# An antibody Fv against a trigger factor C-terminal domain-containing protein

The surface covered by this antibody Fv is largely helical, with a row of aspartates beside a patch of methionine, leucine and phenylalanine side chains. It belongs to a trigger factor C-terminal domain-containing protein from Candidatus Saccharibacteria.

Target sequence: MVEDETRTVSAGAQTASFEEPDLTGLTQDQLIDLFVNNLVEEKGQNISETEKQQIADDLKDAVMTEILMSLPDYLVNKINDSFENGTASEEMIESVVEESGIDASKIAEKVMIKFRDDYLNNKEEM

Starting Fv: VH: QVQLQESGPGLVKPSQTLSLTCSFSGFSYKEIPLAAGWIRQPSGKGLEWLAHIRVLQRKHYNPSLKSRLTISKDTSKNQVSLKITSVTAADTAVYFCAHFKPPARSFDYWGQGTLVTVSS VL: DIQMTQSTSSLSASVGDRVTITCRASQSINSRLNWYQQKPGKAVKLLIYYASNLQSGVPSRFSGSGSGTDYTLTISSLQQEDFATYFCQQGLLYPLTFGQGTKLEIK

Predicted structure:
Amino acid sequence: MVEDETRTVSAGAQTASFEEPDLTGLTQDQLIDLFVNNLVEEKGQNISETEKQQIADDLKDAVMTEILMSLPDYLVNKINDSFENGTASEEMIESVVEESGIDASKIAEKVMIKFRDDYLNNKEEM
Amino acid sequence: QVQLQESGPGLVKPSQTLSLTCSFSGFSYKEIPLAAGWIRQPSGKGLEWLAHIRVLQRKHYNPSLKSRLTISKDTSKNQVSLKITSVTAADTAVYFCAHFKPPARSFDYWGQGTLVTVSS
Amino acid sequence: DIQMTQSTSSLSASVGDRVTITCRASQSINSRLNWYQQKPGKAVKLLIYYASNLQSGVPSRFSGSGSGTDYTLTISSLQQEDFATYFCQQGLLYPLTFGQGTKLEIK
Repeated sequence: MVEDETRTVSAGAQTASFEEPDLTGLTQDQLIDLFVNNLVEEKGQNISETEKQQIADDLKDAVMTEILMSLPDYLVNKINDSFENGTASEEMIESVVEESGIDASKIAEKVMIKFRDDYLNNKEEM
Repeated sequence: QVQLQESGPGLVKPSQTLSLTCSFSGFSYKEIPLAAGWIRQPSGKGLEWLAHIRVLQRKHYNPSLKSRLTISKDTSKNQVSLKITSVTAADTAVYFCAHFKPPARSFDYWGQGTLVTVSS
Repeated sequence: DIQMTQSTSSLSASVGDRVTITCRASQSINSRLNWYQQKPGKAVKLLIYYASNLQSGVPSRFSGSGSGTDYTLTISSLQQEDFATYFCQQGLLYPLTFGQGTKLEIK
């Protein structure tokens, strides 16, 4: 767990290597999975794990869409190429985000807040 | 403005494979990630969703046609393609491509459609 | 599969009228309902997503409402250019499905 390999924190040093970086763009999928779990529990709905995964996949796609829309073209192409040839990784995506200077966490937060509002509220047209 | 353009064969003989291509272009097409799907409309009838492919390459197919459908994308060409094998007269329709947008699972930009006729 | 039913296949109205088009789902779709406009020879246009959200560039006379299984599209003051066929579509479960359409004819 926190002590993984060379970056594993044995005892008392669990603030060391993973905690904050684990909340980077590379951990966004895990944050989205937790967010959807909490949202489903908050609404009190009994839905299948398959339906929950579909909601999470939609949200991950929405976040990635907004990230790609915020990137310069050459970085978008880099990400798209990596998925097409099977070389995409959390490290590669984090590197692209860092090179771009965009605030991917803020983008993801904005998308997730909008999704939560839509999911919990069945809005009516004014 | 993003534009989608379908390209297809016009006429296909029964039992052959129908191949369709959707090309994305326009001023802001590169600000819209390549995620698209195919919807068809037989003459005088409603719309039928066939398939779509997401930004992260995940594919979804209408189960009523799944064994006959293959969707793919080529981001370097800004294209999404659909193949339908073993076509019959029931596959005669106008075929639309459209940009797929989660989480609403809506299609926010459409091509004008291309007519495909299956006839001997 | 979730069936989407638009009980009215054709509707006639005059310019200036308030028009409502209804759509019913075979099960609750939790406002995962989109509305489209189709005119002959033109690309289909998204009007409303998530039952009530107006797509960018769509005139404010269009609005959507509803919940559960019952949804409506409203045109508050019908214009000449609104002559078209309107489709609802659910986005909750695959396969994605459309209503059969409602053709709006101007008297």

All structures and binding effects here are computed predictions, not experimental measurements. The prefixes H: and L: mark the binder's heavy and light chains, and target residues have no prefix. Numbering is sequential along each chain and follows no antibody scheme.

At the start, H:Arg54, H:Arg58 and H:Arg105 form salt bridges with the acidic row of Asp57, Asp58 and Asp61, while the CDR-H2 loop also covers Met64 and Phe83. Each mutant is compared with its parent, the best design up to that point.

## CDR-H2 and the surrounding loops

The first mutant has histidine in place of H:Gln57, a CDR-H2 residue that rests against Phe83. The modelled interface improves, and this mutant becomes the parent. Histidine keeps the Phe83 contact, reaches Glu84 and hydrogen bonds to Asn80. Its flat, polar ring probably suits a site where aromatic and polar groups sit together.

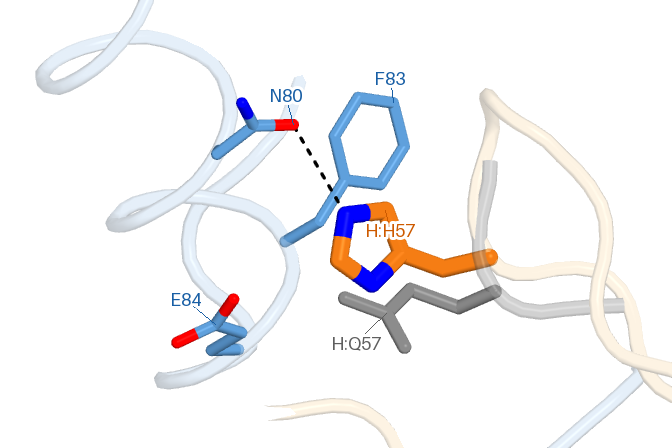
Histidine (orange) in place of H:Gln57 (gray), with target residues Asn80, Phe83 and Glu84 in blue. In every panel, a dashed line is a polar contact in that particular model; the description keeps to bonds found in a majority of the models.

The next mutant puts leucine in place of both H:Pro33, which touches Thr65 and Met69 from CDR-H1, and L:Tyr94, which meets Gln54 from CDR-L3. Predicted affinity is about unchanged, so the parent stays. Both leucines keep those contacts, and CDR-H1 gains a hold on Leu68 as the Fv moves. The gain may be offset by the loss of the H:His57 bond to Asn80 and the H:Tyr29 contact with Asp73.

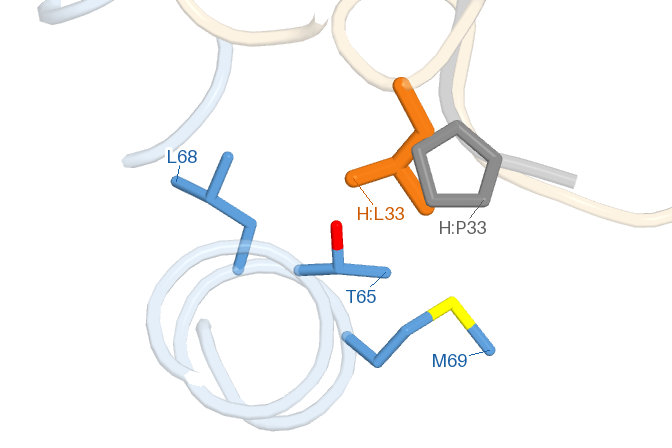
Leucine in place of H:Pro33, beside Thr65, Leu68 and Met69.

Proline in place of L:Asn30 alters a CDR-L1 residue that only grazes Gln45. The substitution is predicted to be tolerated, without benefit, and is not kept. Proline sits more firmly against Gln45, but H:Tyr29 again leaves Asp73.

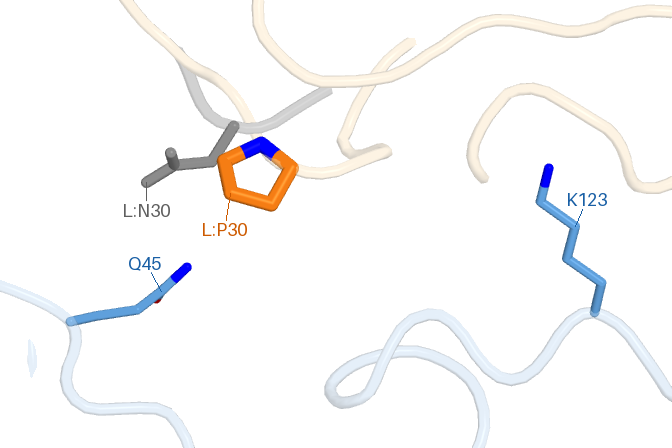
Proline in place of L:Asn30, with Gln45 and Lys123.

Methionine in place of H:His57 exchanges the ring that bonds to Asn80 and touches Phe83 and Glu84 for a flexible chain. This mutant comes out behind in the prediction. Methionine still covers Phe83 and Glu84 but lacks the hydrogen bond, suggesting that packing alone does not match what histidine offers.

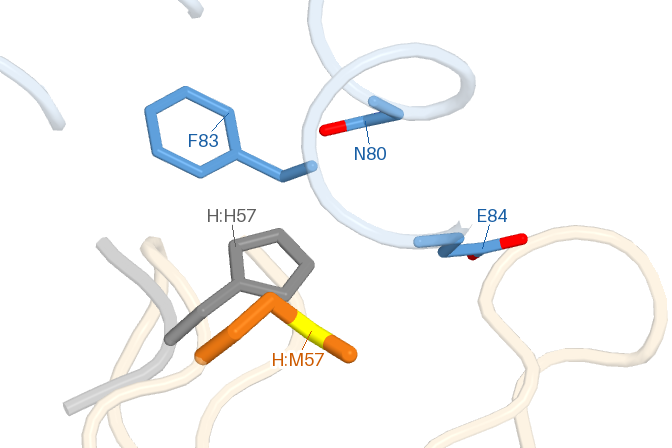
Methionine in place of H:His57, near Asn80, Phe83 and Glu84.

In CDR-H1, isoleucine takes the place of H:Lys30, which in this parent only skims Met69, Leu71, Pro72 and Asp73. The prediction is level, and lysine stays. Isoleucine brushes Met69, and H:Tyr29 loses Asp73. Such light contacts probably leave little riding on either side chain.

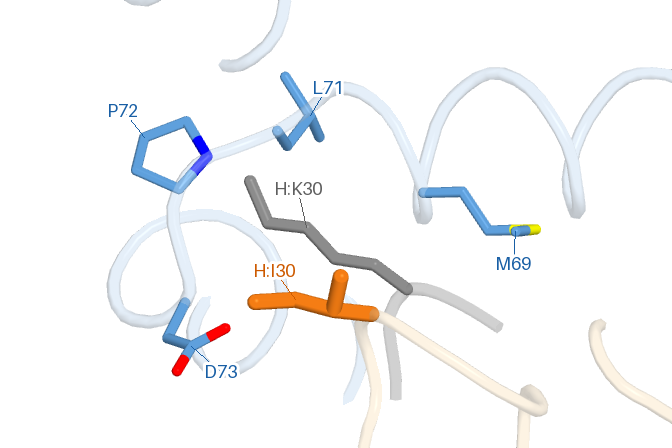
Isoleucine in place of H:Lys30, with Met69, Leu71, Pro72 and Asp73.

Glycine in place of H:His57 removes the side chain facing Asn80, Phe83 and Glu84. Predicted affinity falls. Glycine makes no lasting contact with the target, and H:Pro103 in CDR-H3 parts from Asp58. The vacated site is the likely cause, perhaps together with a more flexible loop.

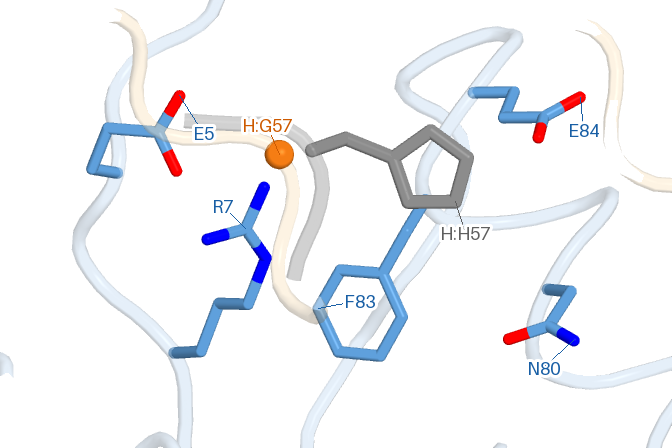
Glycine in place of H:His57, with target residues including Asn80, Phe83 and Glu84.

## Around Asp61 and Met64

Histidine in place of H:Leu56 changes a CDR-H2 residue lying against Lys60, Met64 and Phe83. The substitution is predicted to be advantageous and joins H:His57 in the parent. The Fv resettles, with H:His56 leaving Phe83, keeping Lys60 and Met64, and hydrogen bonding to Asp57 and Asp61. Backbone hydrogen bonds also link H:Val55 and H:His56 to Asp61, while H:Pro103 loses Phe115. The loop appears to benefit from engaging the acidic helix more closely.

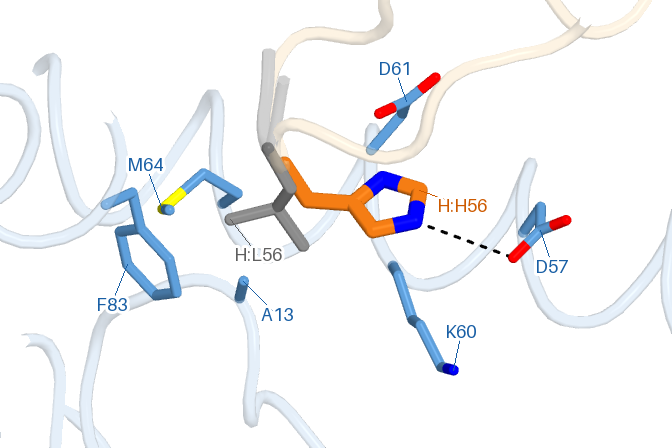
Histidine in place of H:Leu56, among Asp57, Lys60, Asp61, Met64 and Phe83.

Next door, alanine in place of H:Val55 shortens a residue that contacts Met64 and has a backbone hydrogen bond with Asp61. The mutant is predicted to bind far worse, and valine is retained. The backbone bond survives but the Met64 contact disappears, which points to valine's branched hydrocarbon as an important hydrophobic anchor.

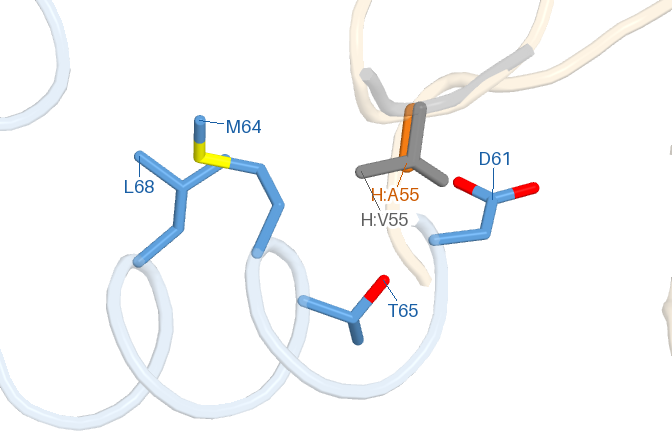
Alanine in place of H:Val55, near Asp61, Met64, Thr65 and Leu68.

A double mutant returns leucine in place of H:His56, the partner of Asp57 and Asp61, and puts arginine in place of L:Asn30, which lightly brushes Gln45 and Met126. The modelled interface deteriorates. Arginine forms a salt bridge with Glu51, but the Fv moves, leucine returns to Phe83, and the backbone bonds to Asp61 vanish. Given the earlier comparison of leucine and histidine, the heavy-chain substitution is the likelier cause.

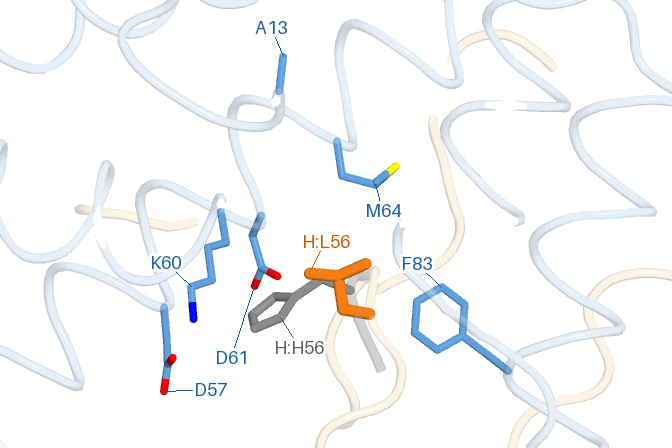
Leucine in place of H:His56, among Asp57, Lys60, Asp61, Met64 and Phe83.

## The light-chain edge and CDR-H3

Isoleucine in place of L:Leu92 reshapes a CDR-L3 side chain in marginal contact with Glu51 and Gln54. Predicted affinity holds steady, and the parent is unchanged. Isoleucine is just as loosely engaged, so the position of the branch probably matters little.

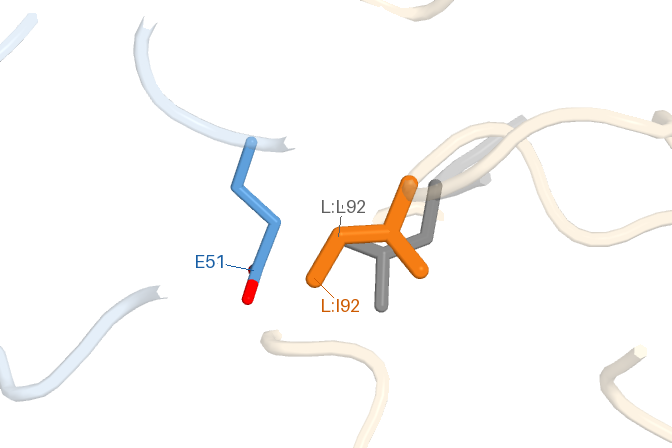
Isoleucine in place of L:Leu92, near Glu51.

In CDR-L2, isoleucine takes the place of L:Tyr50, which leans on Glu124. The mutant draws level in the prediction and is not carried forward. Isoleucine keeps the contact, while L:Arg32 gains a salt bridge with Glu124 and L:Tyr49 meets Glu125. The aromatic ring seems dispensable, and extra contacts with this terminal stretch seem to add little.

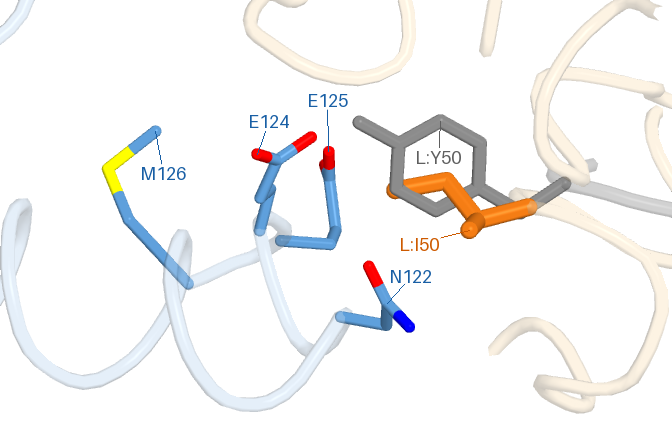
Isoleucine in place of L:Tyr50, with Asn122, Glu124, Glu125 and Met126.

Lysine in place of H:Arg105 conserves the charge of a CDR-H3 residue that pairs with Asp58, lies against Gln54 and hydrogen bonds to the Gln54 backbone. The mutant is predicted to bind worse. Lysine preserves the salt bridge and packing but loses the hydrogen bond, and H:Pro102 comes away from Asp58. Arginine's broad guanidinium group may seat this loop in a way that charge alone cannot.

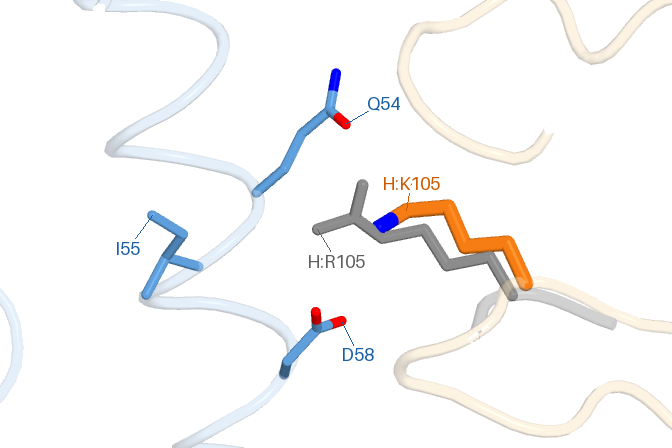
Lysine in place of H:Arg105, beside Gln54, Ile55 and Asp58.

## The helical face from Asp57 to Glu84

Another double mutant has aspartate in place of H:His56, which bonds to Asp57 and Asp61, and glutamate in place of H:His57, which bonds to Asn80. Predicted affinity falls. In the repositioned complex, aspartate leaves the acidic row for Phe83, and glutamate lies near the like charge of Glu84 without bonding to Asn80. Repulsion is a plausible cause, although the two effects cannot be separated.

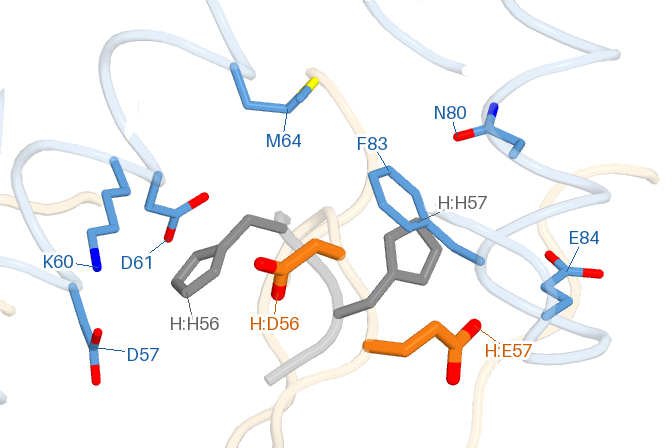
Aspartate and glutamate in place of H:His56 and H:His57, with Asp57, Asp61, Asn80, Phe83 and Glu84.

Lysine in place of H:His57 brings a positive charge to the site bordered by Asn80, Phe83 and Glu84. The modelled interface deteriorates. Lysine abandons these residues for a salt bridge with Glu90, and the displaced Fv loses the H:Pro33 contact with Thr65 and the H:Val55 bond to Asp61. New packing by H:Tyr29 apparently fails to compensate, suggesting that local fit matters more than opposite charge.

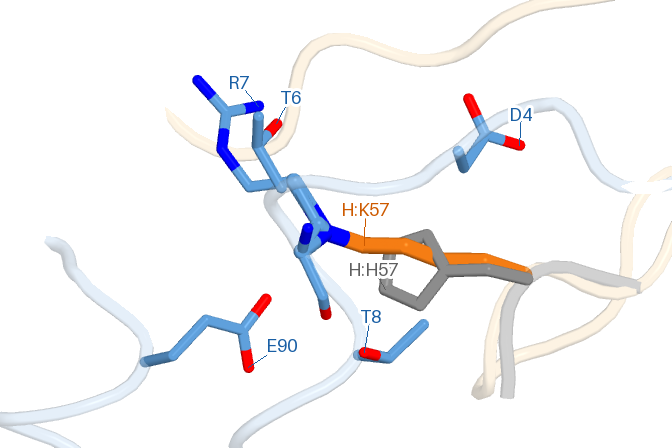
Lysine in place of H:His57, with the parent overlaid on the new pose and Asp4, Thr6, Arg7, Thr8 and Glu90 drawn.

Leucine in place of H:Pro33, which now touches Thr65, is next made on its own. It is predicted to be tolerated but brings no advantage, so proline stays. Leucine adds Leu68, H:Thr75 settles against Glu84, and H:Pro103 reaches Glu125. The contacts do not explain the absence of a gain.

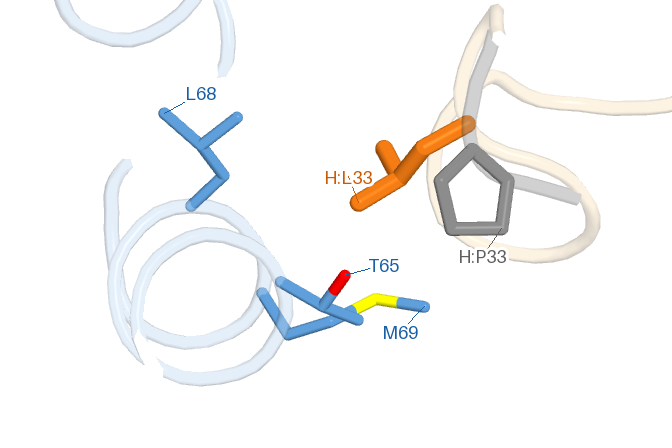
Leucine in place of H:Pro33, facing Thr65, Leu68 and Met69.

Aspartate in place of H:His57, at the Asn80, Phe83 and Glu84 site, is paired with asparagine in place of L:Arg32, a CDR-L1 residue that just reaches Asp58. The pair comes out behind in the prediction. Aspartate retains only Phe83, asparagine has no stable partner, and the Fv moves, breaking hydrogen bonds from H:Tyr29 to Asp73 and H:Thr75 to Glu84. Losing histidine probably contributes, as in the single mutants, though neither substitution is tested alone.

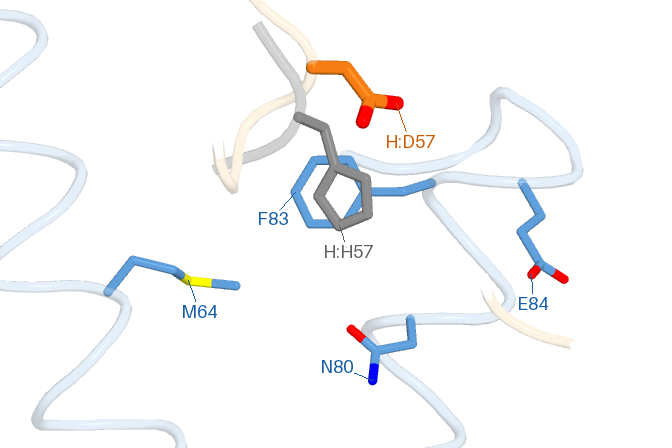
Aspartate in place of H:His57, near Met64, Asn80, Phe83 and Glu84.

Alanine in place of H:His56, which engages Asp57, Lys60, Asp61 and Met64, is combined with tyrosine in place of L:Arg32, at the fringe of Asp58. Predicted affinity rises, and both substitutions are kept. Alanine nestles against Lys60 and Asp61 and retains the backbone bond to Asp61, while tyrosine makes no persistent target contact. The hydrogen bonds from H:Val55 to Asp61 and H:Arg105 to Gln54 are lost. A small side chain may fit comfortably against the helix, but the contacts do not account for the gain, and neither substitution can take sole credit.

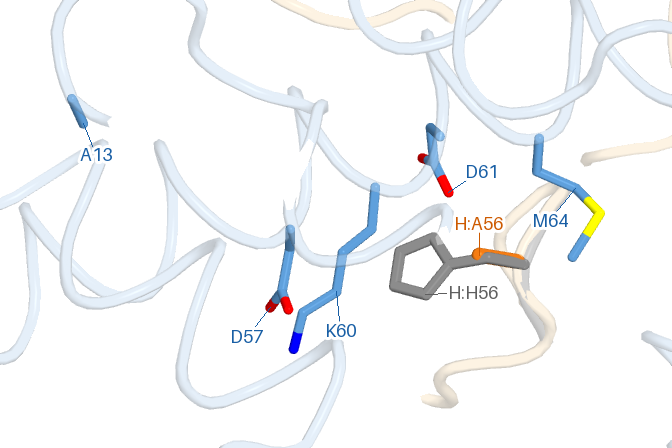
Alanine in place of H:His56, with Asp57, Lys60, Asp61 and Met64.

## The whole interface

This last mutant is the best of the series and is predicted to bind far better than the starting Fv, with a confidently modelled interface. It differs from the start by H:Ala56, H:His57 and L:Tyr32.

Final Fv: VH: QVQLQESGPGLVKPSQTLSLTCSFSGFSYKEIPLAAGWIRQPSGKGLEWLAHIRVAHRKHYNPSLKSRLTISKDTSKNQVSLKITSVTAADTAVYFCAHFKPPARSFDYWGQGTLVTVSS VL: DIQMTQSTSSLSASVGDRVTITCRASQSINSYLNWYQQKPGKAVKLLIYYASNLQSGVPSRFSGSGSGTDYTLTISSLQQEDFATYFCQQGLLYPLTFGQGTKLEIK

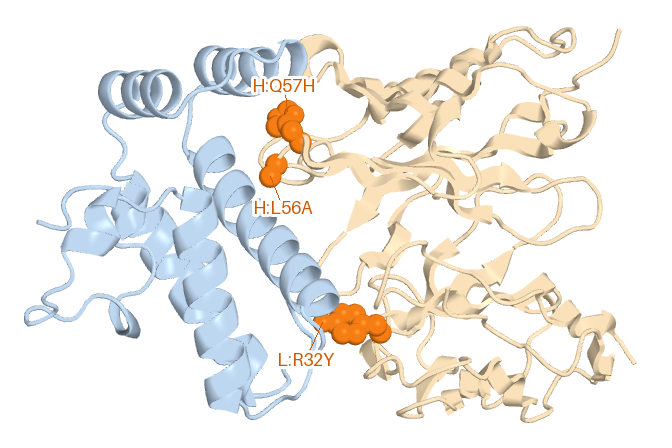
The final complex, with the target in pale blue, the binder in pale orange and side chains that differ from the start as orange spheres.

The predictions favor a binder that meets this target mainly through its heavy chain. H:Arg54, H:Arg58 and H:Arg105 complement the acidic row, and at H:105, the only one of these varied, arginine is preferred to lysine. H:55 calls for enough hydrophobic bulk to reach Met64, as valine provides. At H:57, histidine leads every alternative tried, probably because it combines packing against Phe83 and Glu84 with a hydrogen bond to Asn80. At H:56, the favored residues allow a backbone bond to Asp61: histidine, or alanine when accompanied by L:Tyr32.

The predictions argue against trimming H:Val55, replacing H:His57, restoring leucine at H:56, or placing a pair of acidic residues at H:56 and H:57. The substitutions tried in CDR-H1 and most of those on the light chain change little, even when they add contacts, so the side chains to prioritize are those of CDR-H2 and H:Arg105 in CDR-H3.